User: What chemical problem does this site on prefoldin subunit beta pose for an antibody Fv?
Target: MEMDQETQAKIQELQSYEQNLQALLMQKQAFQMELSETENALKEITSSNEDVFKIVGNIMIKSDKNKIEEDLRKKKDLMDLRLKSIEKQEADLAKQADELKKEVMKKIK
Starting Fv: VH: DVQLQESGPSLVKPSQTLSLTCSVTGDDIGLDEYSWIRKFPGNRLEYMGYVNFIGLIFYNPSLKSRISITRDTSKNQYYLDLNSVTTEDTATYYCANDFNGYWGQGTLVTVSA VL: DIVLTQSPATLSVTPGNSVSLSCRASQSVDILLHWYQQKSHESPRLLIKAISLRESGIPSRFSGSGSGTDFTLSINSVETEDFGMYFCQQSYSSPSTFGGGTKLEIK

Backbone model:
């Protein structure tokens, strides 16, 4: 063994943290996109008196505007909370990765 | 309708591993977050850890040396292993999707010689 | 860990009266403060998420308020099915933690 096995394992763990942070970033962006789409739909339905339709099995069905609006507002609130949770998870992993990086850098010099 | 059900032994001896399974129906566990939470005698609740929507695991630091949470998305199940148990691990164990308020009925696990 | 202190420990009330249950956090939990009800031999039931977002199927007599470190669950015109334990939970900081609970009992 030309490399310390403990240091090599920590480097692999650091690489895993970085991959996981990238995966969280991608999922965060997906939630942000879904939130934006929900906000746009809510803006359209609240600014218009036109009928609201939803697609069910390739058929467009007239829907209760108030029910759809309520569902959209609930979805928006839940997506906001999901994003806060992802931000917390991202911060937790980033902190752990930074601590491990400092530990590895001490051994390598 | 989302249903969660804990299963596993109700009695475990000290120093052994406590292993529980949560079976989920009505939701794909690979697309949401699922947790293990326990309630001790005396009504104290402890959040043990969770698996997030992309499979990352987050543990309560107080349990980090003893706890393992895993999942099998093909079976729609996730698991708790708690190593080196003592009588202080006696509790009712719940699996939950706590973000959406879905909880199993709970299973009492007693740690006793 | 963030400590959540619930008060009072026990609250006796005559049905029809209104009550407020307190939850105080040892540090700010932003809006990530949730309320549960748990009756004997049942699983916790999520009542309110994120301070004030009432869950589906929860009666409108339940409401939540507060900010930062001080939070309140209000029950207007308590009904007999409301008696039991109430817990607050924070999900802002790892690990998530629960309060010690308030027992709501018939006076």
């Amino acid at each position: 063994m030309e490399m310390d096995q403990e240091t090599q394992a920590k480097i692999q763990e650091l690489q895993s943290y970085e991959q996981n942070l990238q995966a969280l970033l991608m999922q965060k962006q997906a939630f942000q996109m879904e939130l934006s789409e929900t906000e746009n739909a809510l803006k359209e339905i609240t600014s218009s008196n036109e009928d609201v339709f939803k697609i069910v099995g390739n058929i467009m069905i007239k829907s209760d505007k108030n029910k759809i609006e309520e569902d959209l507002r609930k979805k928006k609130d839940l997506m906001d909370l999901r994003l806060k949770s992802i931000e917390k998870q991202e911060a937790d992993l980033a902190k752990q990765a930074d601590e491990l990086k400092k530990e590895v850098m001490k051994k390598i010099k | 309708d989302v249903q969660l059900q804990e299963s596993g032994p109700s009695l475990v001896k000290p120093s052994q591993t406590l292993s529980l399974t949560c079976s989920v129906t009505g939701d794909d566990i690979g697309l949401d977050e699922y947790s293990w939470i326990r309630k001790f005698p005396g009504n104290r609740l402890e959040y043990m850890g969770y698996v997030n929507f992309i499979g990352l695991i987050f543990y309560n630091p107080s349990l980090k040396s003893r706890i393992s949470i895993t999942r099998d998305t093909s079976k729609n199940q996730y698991y708790l292993d708690l190593n080196s148990v003592t009588t202080e691990d006696t509790a009712t164990y719940y699996c939950a999707n706590d973000f959406n308020g879905y909880w199993g009925q709970g299973t009492l696990v007693t740690v006793s010689a | 860990d963030i400590v959540l202190t619930q008060s009072p420990a026990t609250l006796s009330v005559t049905p029809g009266n209104s009550v407020s249950l307190s939850c105080r956090a040892s540090q700010s939990v932003d809006i990530l403060l949730h309320w549960y009800q748990q009756k004997s031999h049942e699983s916790p039931r999520l009542l309110i998420k994120a301070i004030s977002l009432r869950e589906s199927g929860i009666p409108s007599r339940f409401s939540g308020s507060g900010s930062g470190t001080d939070f309140t669950l209000s029950i207007n015109s308590v009904e007999t099915e409301d008696f039991g334990m109430y817990f607050c939970q924070q999900s802002y900081s790892s690990p998530s933690t629960f309060g010690g609970g308030t027992k709501l009992e018939i006076k």

Model: The site is helical and mixes leucines with glutamines and charged residues, so a binder must cover greasy patches while satisfying polar neighbours. All structures and binding effects here are computed, not measured. Numbering is sequential along each chain. Binder residues are marked HC (heavy) or LC (light); unmarked residues are the target's.

User: Taking the starting Fv as the baseline, evaluate HC F58Q: better binder, worse, or equivalent?

Model: Equivalent, by prediction. This CDR-H2 position trades packing against Q89 and L93 for a hydrogen bond to Q96, while HC L56 picks up L93, perhaps compensating. The baseline stays.

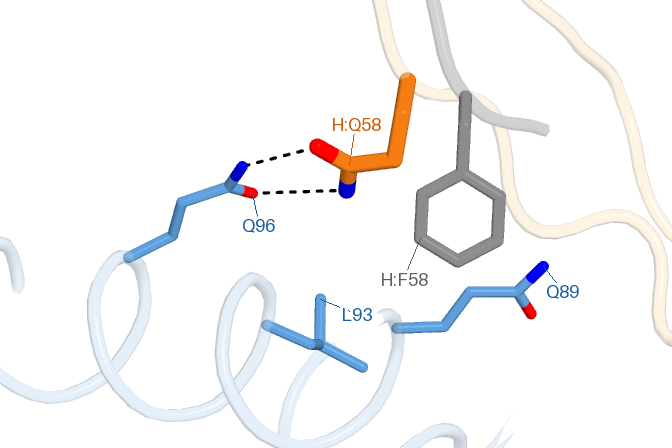
HC F58Q near Q89, L93 and Q96, with the old side chain gray, the new orange and target residues blue. Dashes in these pictures mark polar contacts in a single prediction; only those that persist from model to model count as bonds in the text.

User: Up, down, or flat: binding after LC S91T?

Model: Predicted flat, so it is not kept. The CDR-L3 backbone hydrogen bond to K88 disappears without replacement, suggesting that it contributes little.

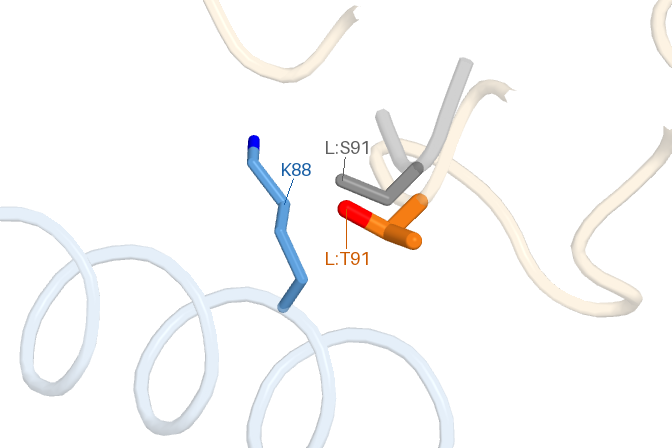
LC S91T beside K88.

User: Should I expect HC F53P with LC K49F to leave binding intact?

Model: Expect a change for the worse. In CDR-H2, phenylalanine covers Q27, F31 and I86, whereas proline only grazes Q27. Framework position LC 49 keeps L81 but loses L78. Reduced hydrophobic cover is a plausible cause, though neither mutation can be blamed alone. Both are dropped.

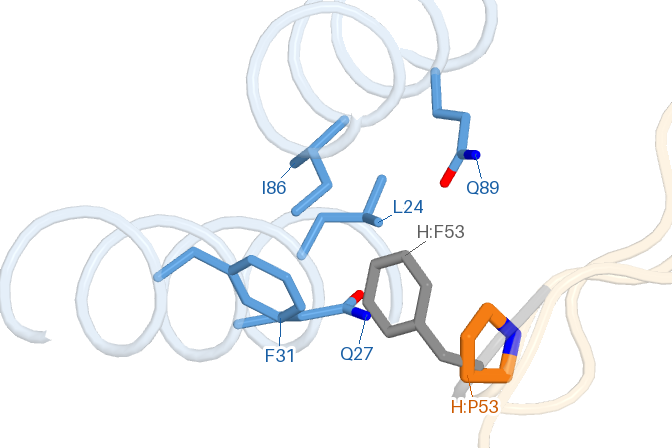
HC F53P with L24, Q27, F31, I86 and Q89.

User: If HC Y50Q and LC S91V were made, would binding suffer?

Model: No, it is predicted to hold steady. In CDR-H2, glutamine preserves tyrosine's hydrogen bond to Q89 but not its packing, and valine gives up the K88 bond. This baseline seems to tolerate both losses, and it stays.

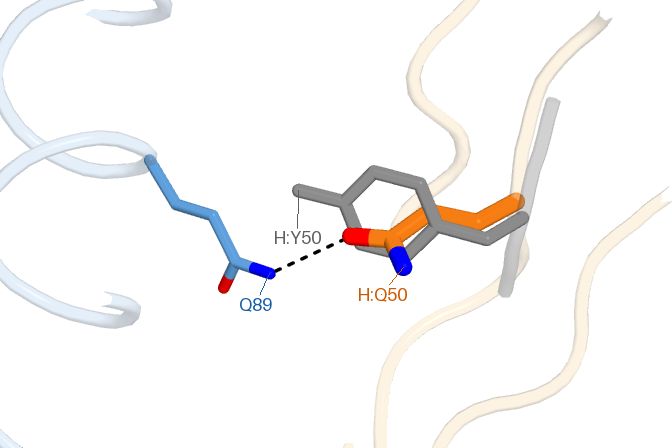
HC Y50Q beside Q89.

User: Tell me whether HC E33M affects binding.

Model: It seems to: predicted binding improves. In CDR-H1, glutamate's hydrogen bond to Q89 gives way to methionine packing against it, and HC Y50 switches its hydrogen bond from Q89 to D92. Methionine may help by covering Q89 without burying a charge. This becomes the baseline.

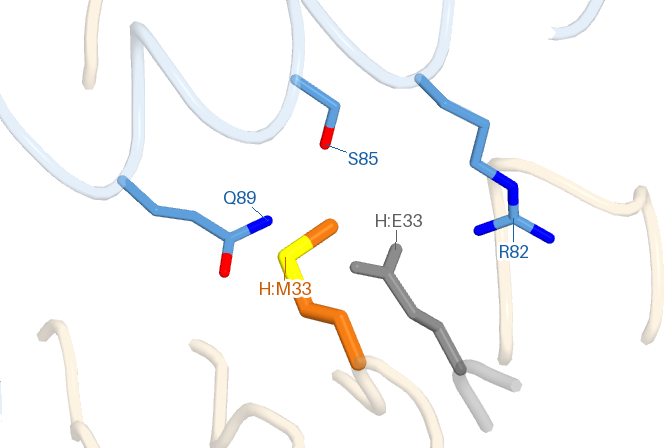
HC E33M with R82, S85 and Q89.

User: Is HC F99N with LC L53H better, worse, or equivalent?

Model: Computed as equivalent. In CDR-H3, phenylalanine lies against L78, L81, R82 and S85. Asparagine keeps R82 and hydrogen-bonds to S85, possibly offsetting the lost leucine contacts. In CDR-L2, histidine only brushes D77, where leucine packs. Neither is kept.

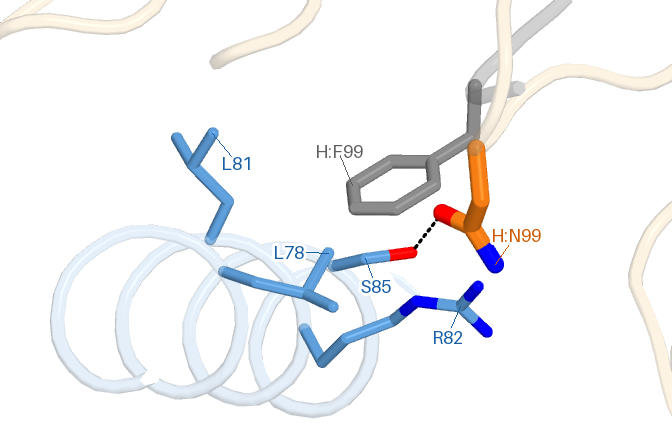
HC F99N with L78, L81, R82 and S85.

User: Does binding go up, down, or stay flat after HC Y50A?

Model: Down, in the prediction. Alanine reaches neither Q89 nor D92, so tyrosine's packing and hydrogen bond both vanish, which probably explains the drop. Tyrosine stays.

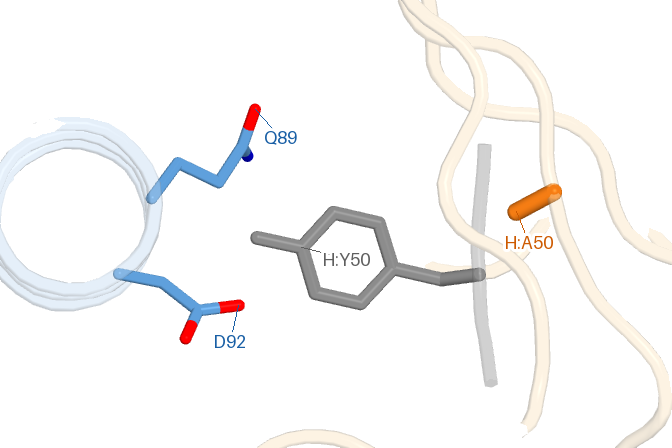
HC Y50A with Q89 and D92.

User: Should I expect HC F99L with LC L53A to change binding?

Model: Yes, expect it to be far worse. Leucine retains only a faint touch on L78, and alanine leaves D77. The binder shifts, losing the HC M33 contact with Q89 and the HC Y50 bond to D92. Unlike asparagine, leucine cannot replace lost packing with a side-chain hydrogen bond, but either mutation could be responsible. Both are dropped.

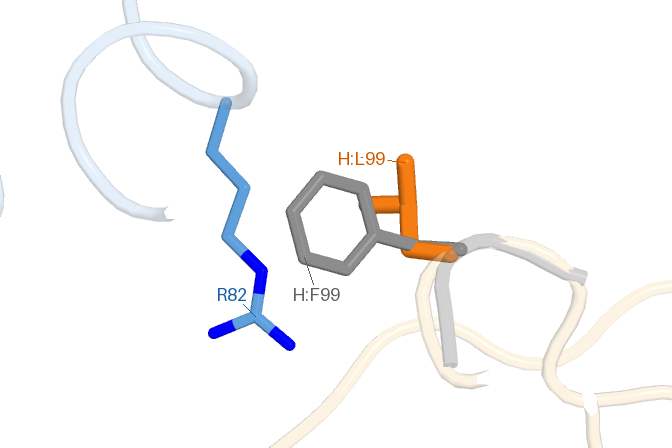
HC F99L near R82, with the old binder laid onto the new pose.

User: Would binding suffer with HC Y50T?

Model: Yes, severely, by prediction. No reliable bound arrangement emerges, so there are no new contacts to read. Threonine is presumably too short to replace tyrosine against Q89 and D92. The baseline stays.

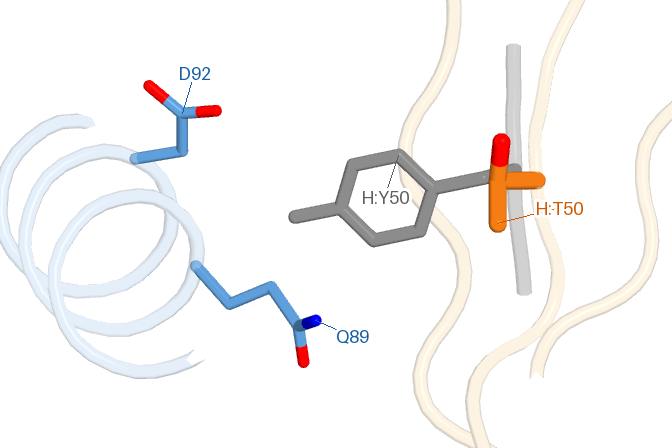
HC Y50T with Q89 and D92.

User: Does HC I57T affect binding?

Model: It seems to: modelled binding improves, making this the baseline. Both residues bond to Q96 through the CDR-H2 backbone. Elsewhere, HC L56 loses Q89 and HC K64 loses a salt bridge to E99, so the contacts do not explain the gain.

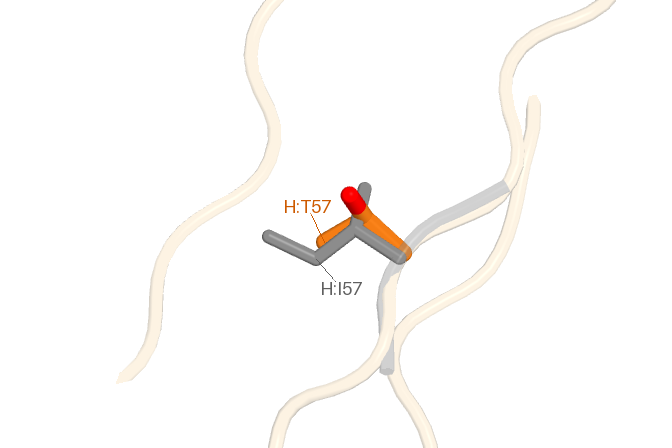
HC I57T, with no target residue close enough to be drawn.

User: Evaluate LC I31L: better, worse, or equivalent?

Model: Predicted equivalent, and not kept. In CDR-L1, isoleucine rests against K84 while leucine hardly reaches it, suggesting that snug packing here is optional.

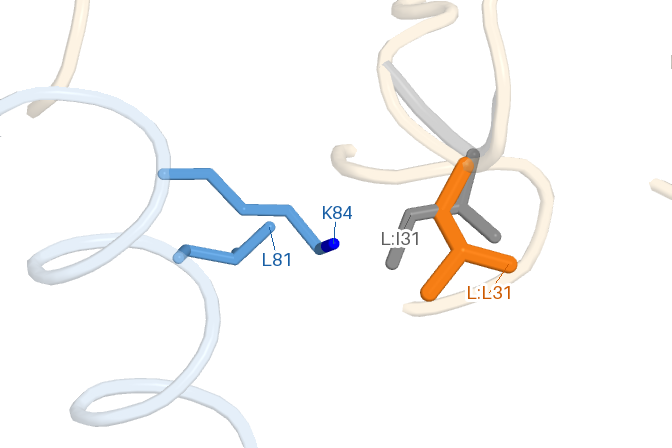
LC I31L with L81 and K84.

User: Up, down, or flat: HC Y50Q alone, on this baseline?

Model: Sharply down, by prediction, so tyrosine stays. Glutamine bonds to Q89 but loses the packing there and the D92 bond, and other contacts with L78, D92 and L93 go too. It was tolerated alongside LC S91V, before tyrosine had switched to D92, so its cost appears to depend on the surrounding residues.

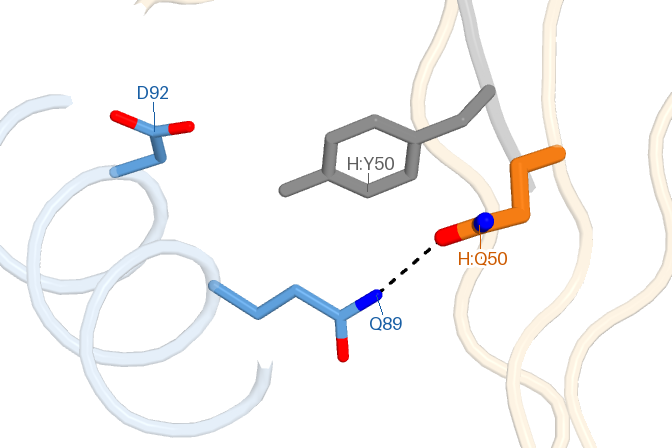
HC Y50Q with Q89 and D92.

User: Should I expect LC S94Y to leave binding intact?

Model: No, expect a large change for the worse. The CDR-L3 serine hydrogen-bonds to D92, whereas tyrosine yields no dependable model of the complex. Its ring may simply not fit. Serine stays.

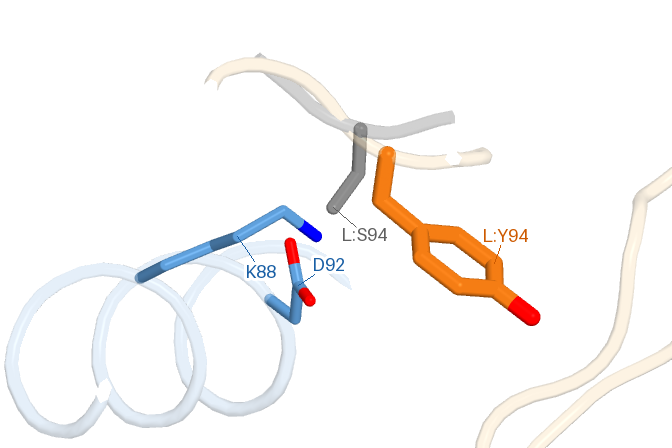
LC S94Y with K88 and D92.

User: If HC F58A were made, would binding suffer?

Model: No, it is predicted to hold steady. Phenylalanine now rests against D92, and alanine manages that too, so the ring seems dispensable, as glutamine also suggested. The baseline is unchanged.

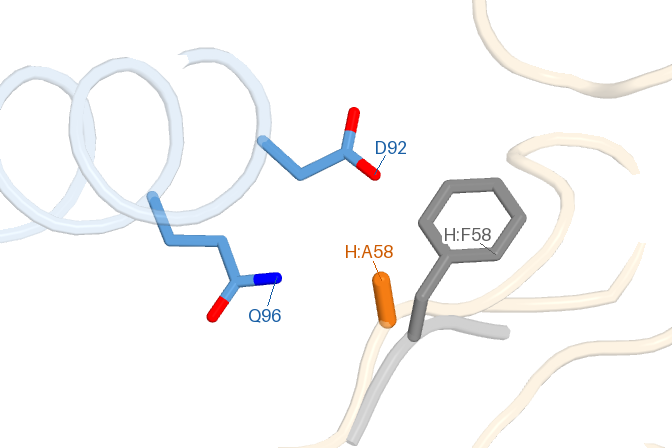
HC F58A with D92 and Q96.

User: Tell me whether HC L56S with LC Y92L affects binding.

Model: It seems to: predicted binding improves. In CDR-H2, serine exchanges leucine's packing on L93 for a hydrogen bond to N20, while CDR-L3 position LC 92 only skims K88 before and after. The new bond may help, but this round cannot separate the mutations. Both are kept.

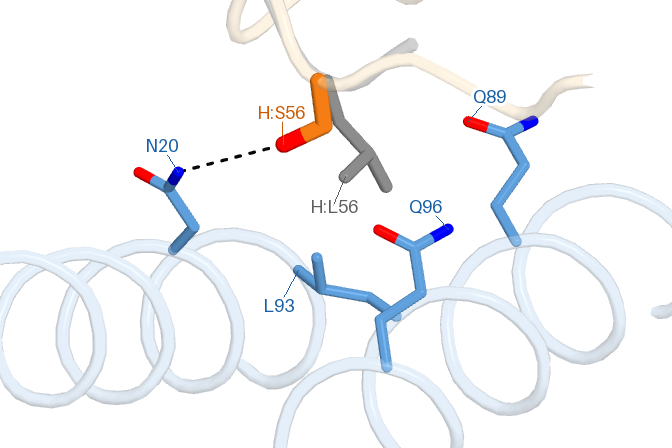
HC L56S with N20, Q89, L93 and Q96.

User: Which design is best overall?

Model: The one carrying HC E33M, HC L56S, HC I57T and LC Y92L, predicted to bind far better than the start.
Final Fv: VH: DVQLQESGPSLVKPSQTLSLTCSVTGDDIGLDMYSWIRKFPGNRLEYMGYVNFIGSTFYNPSLKSRISITRDTSKNQYYLDLNSVTTEDTATYYCANDFNGYWGQGTLVTVSA VL: DIVLTQSPATLSVTPGNSVSLSCRASQSVDILLHWYQQKSHESPRLLIKAISLRESGIPSRFSGSGSGTDFTLSINSVETEDFGMYFCQQSLSSPSTFGGGTKLEIK

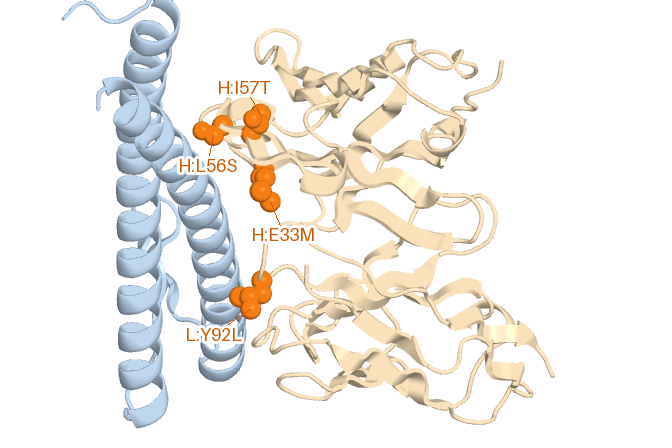
The final complex, with the target pale blue, the binder pale orange and the changed side chains as orange spheres.

User: What does this target want from a binder?

Model: The predictions favor a core around Q89 and D92: methionine at HC 33, tyrosine at HC 50 to pack and hydrogen-bond, and a small polar serine at LC 94. HC N52 also bonds to Q89, though it is untested.

On the flanks, they support keeping HC F53 over L24, Q27 and I86, and HC F99 over L78, L81 and R82, although this evidence comes from paired mutations and one pair containing HC F99N is tolerated. Threonine is favored at HC 57, as is serine at HC 56 together with leucine at LC 92. HC 58, LC 31 and LC 91 accept the substitutions tried.

They argue against shortening HC Y50 once it bonds to D92, placing a bulky ring at LC 94, and pairing HC F53P with LC K49F or HC F99L with LC L53A.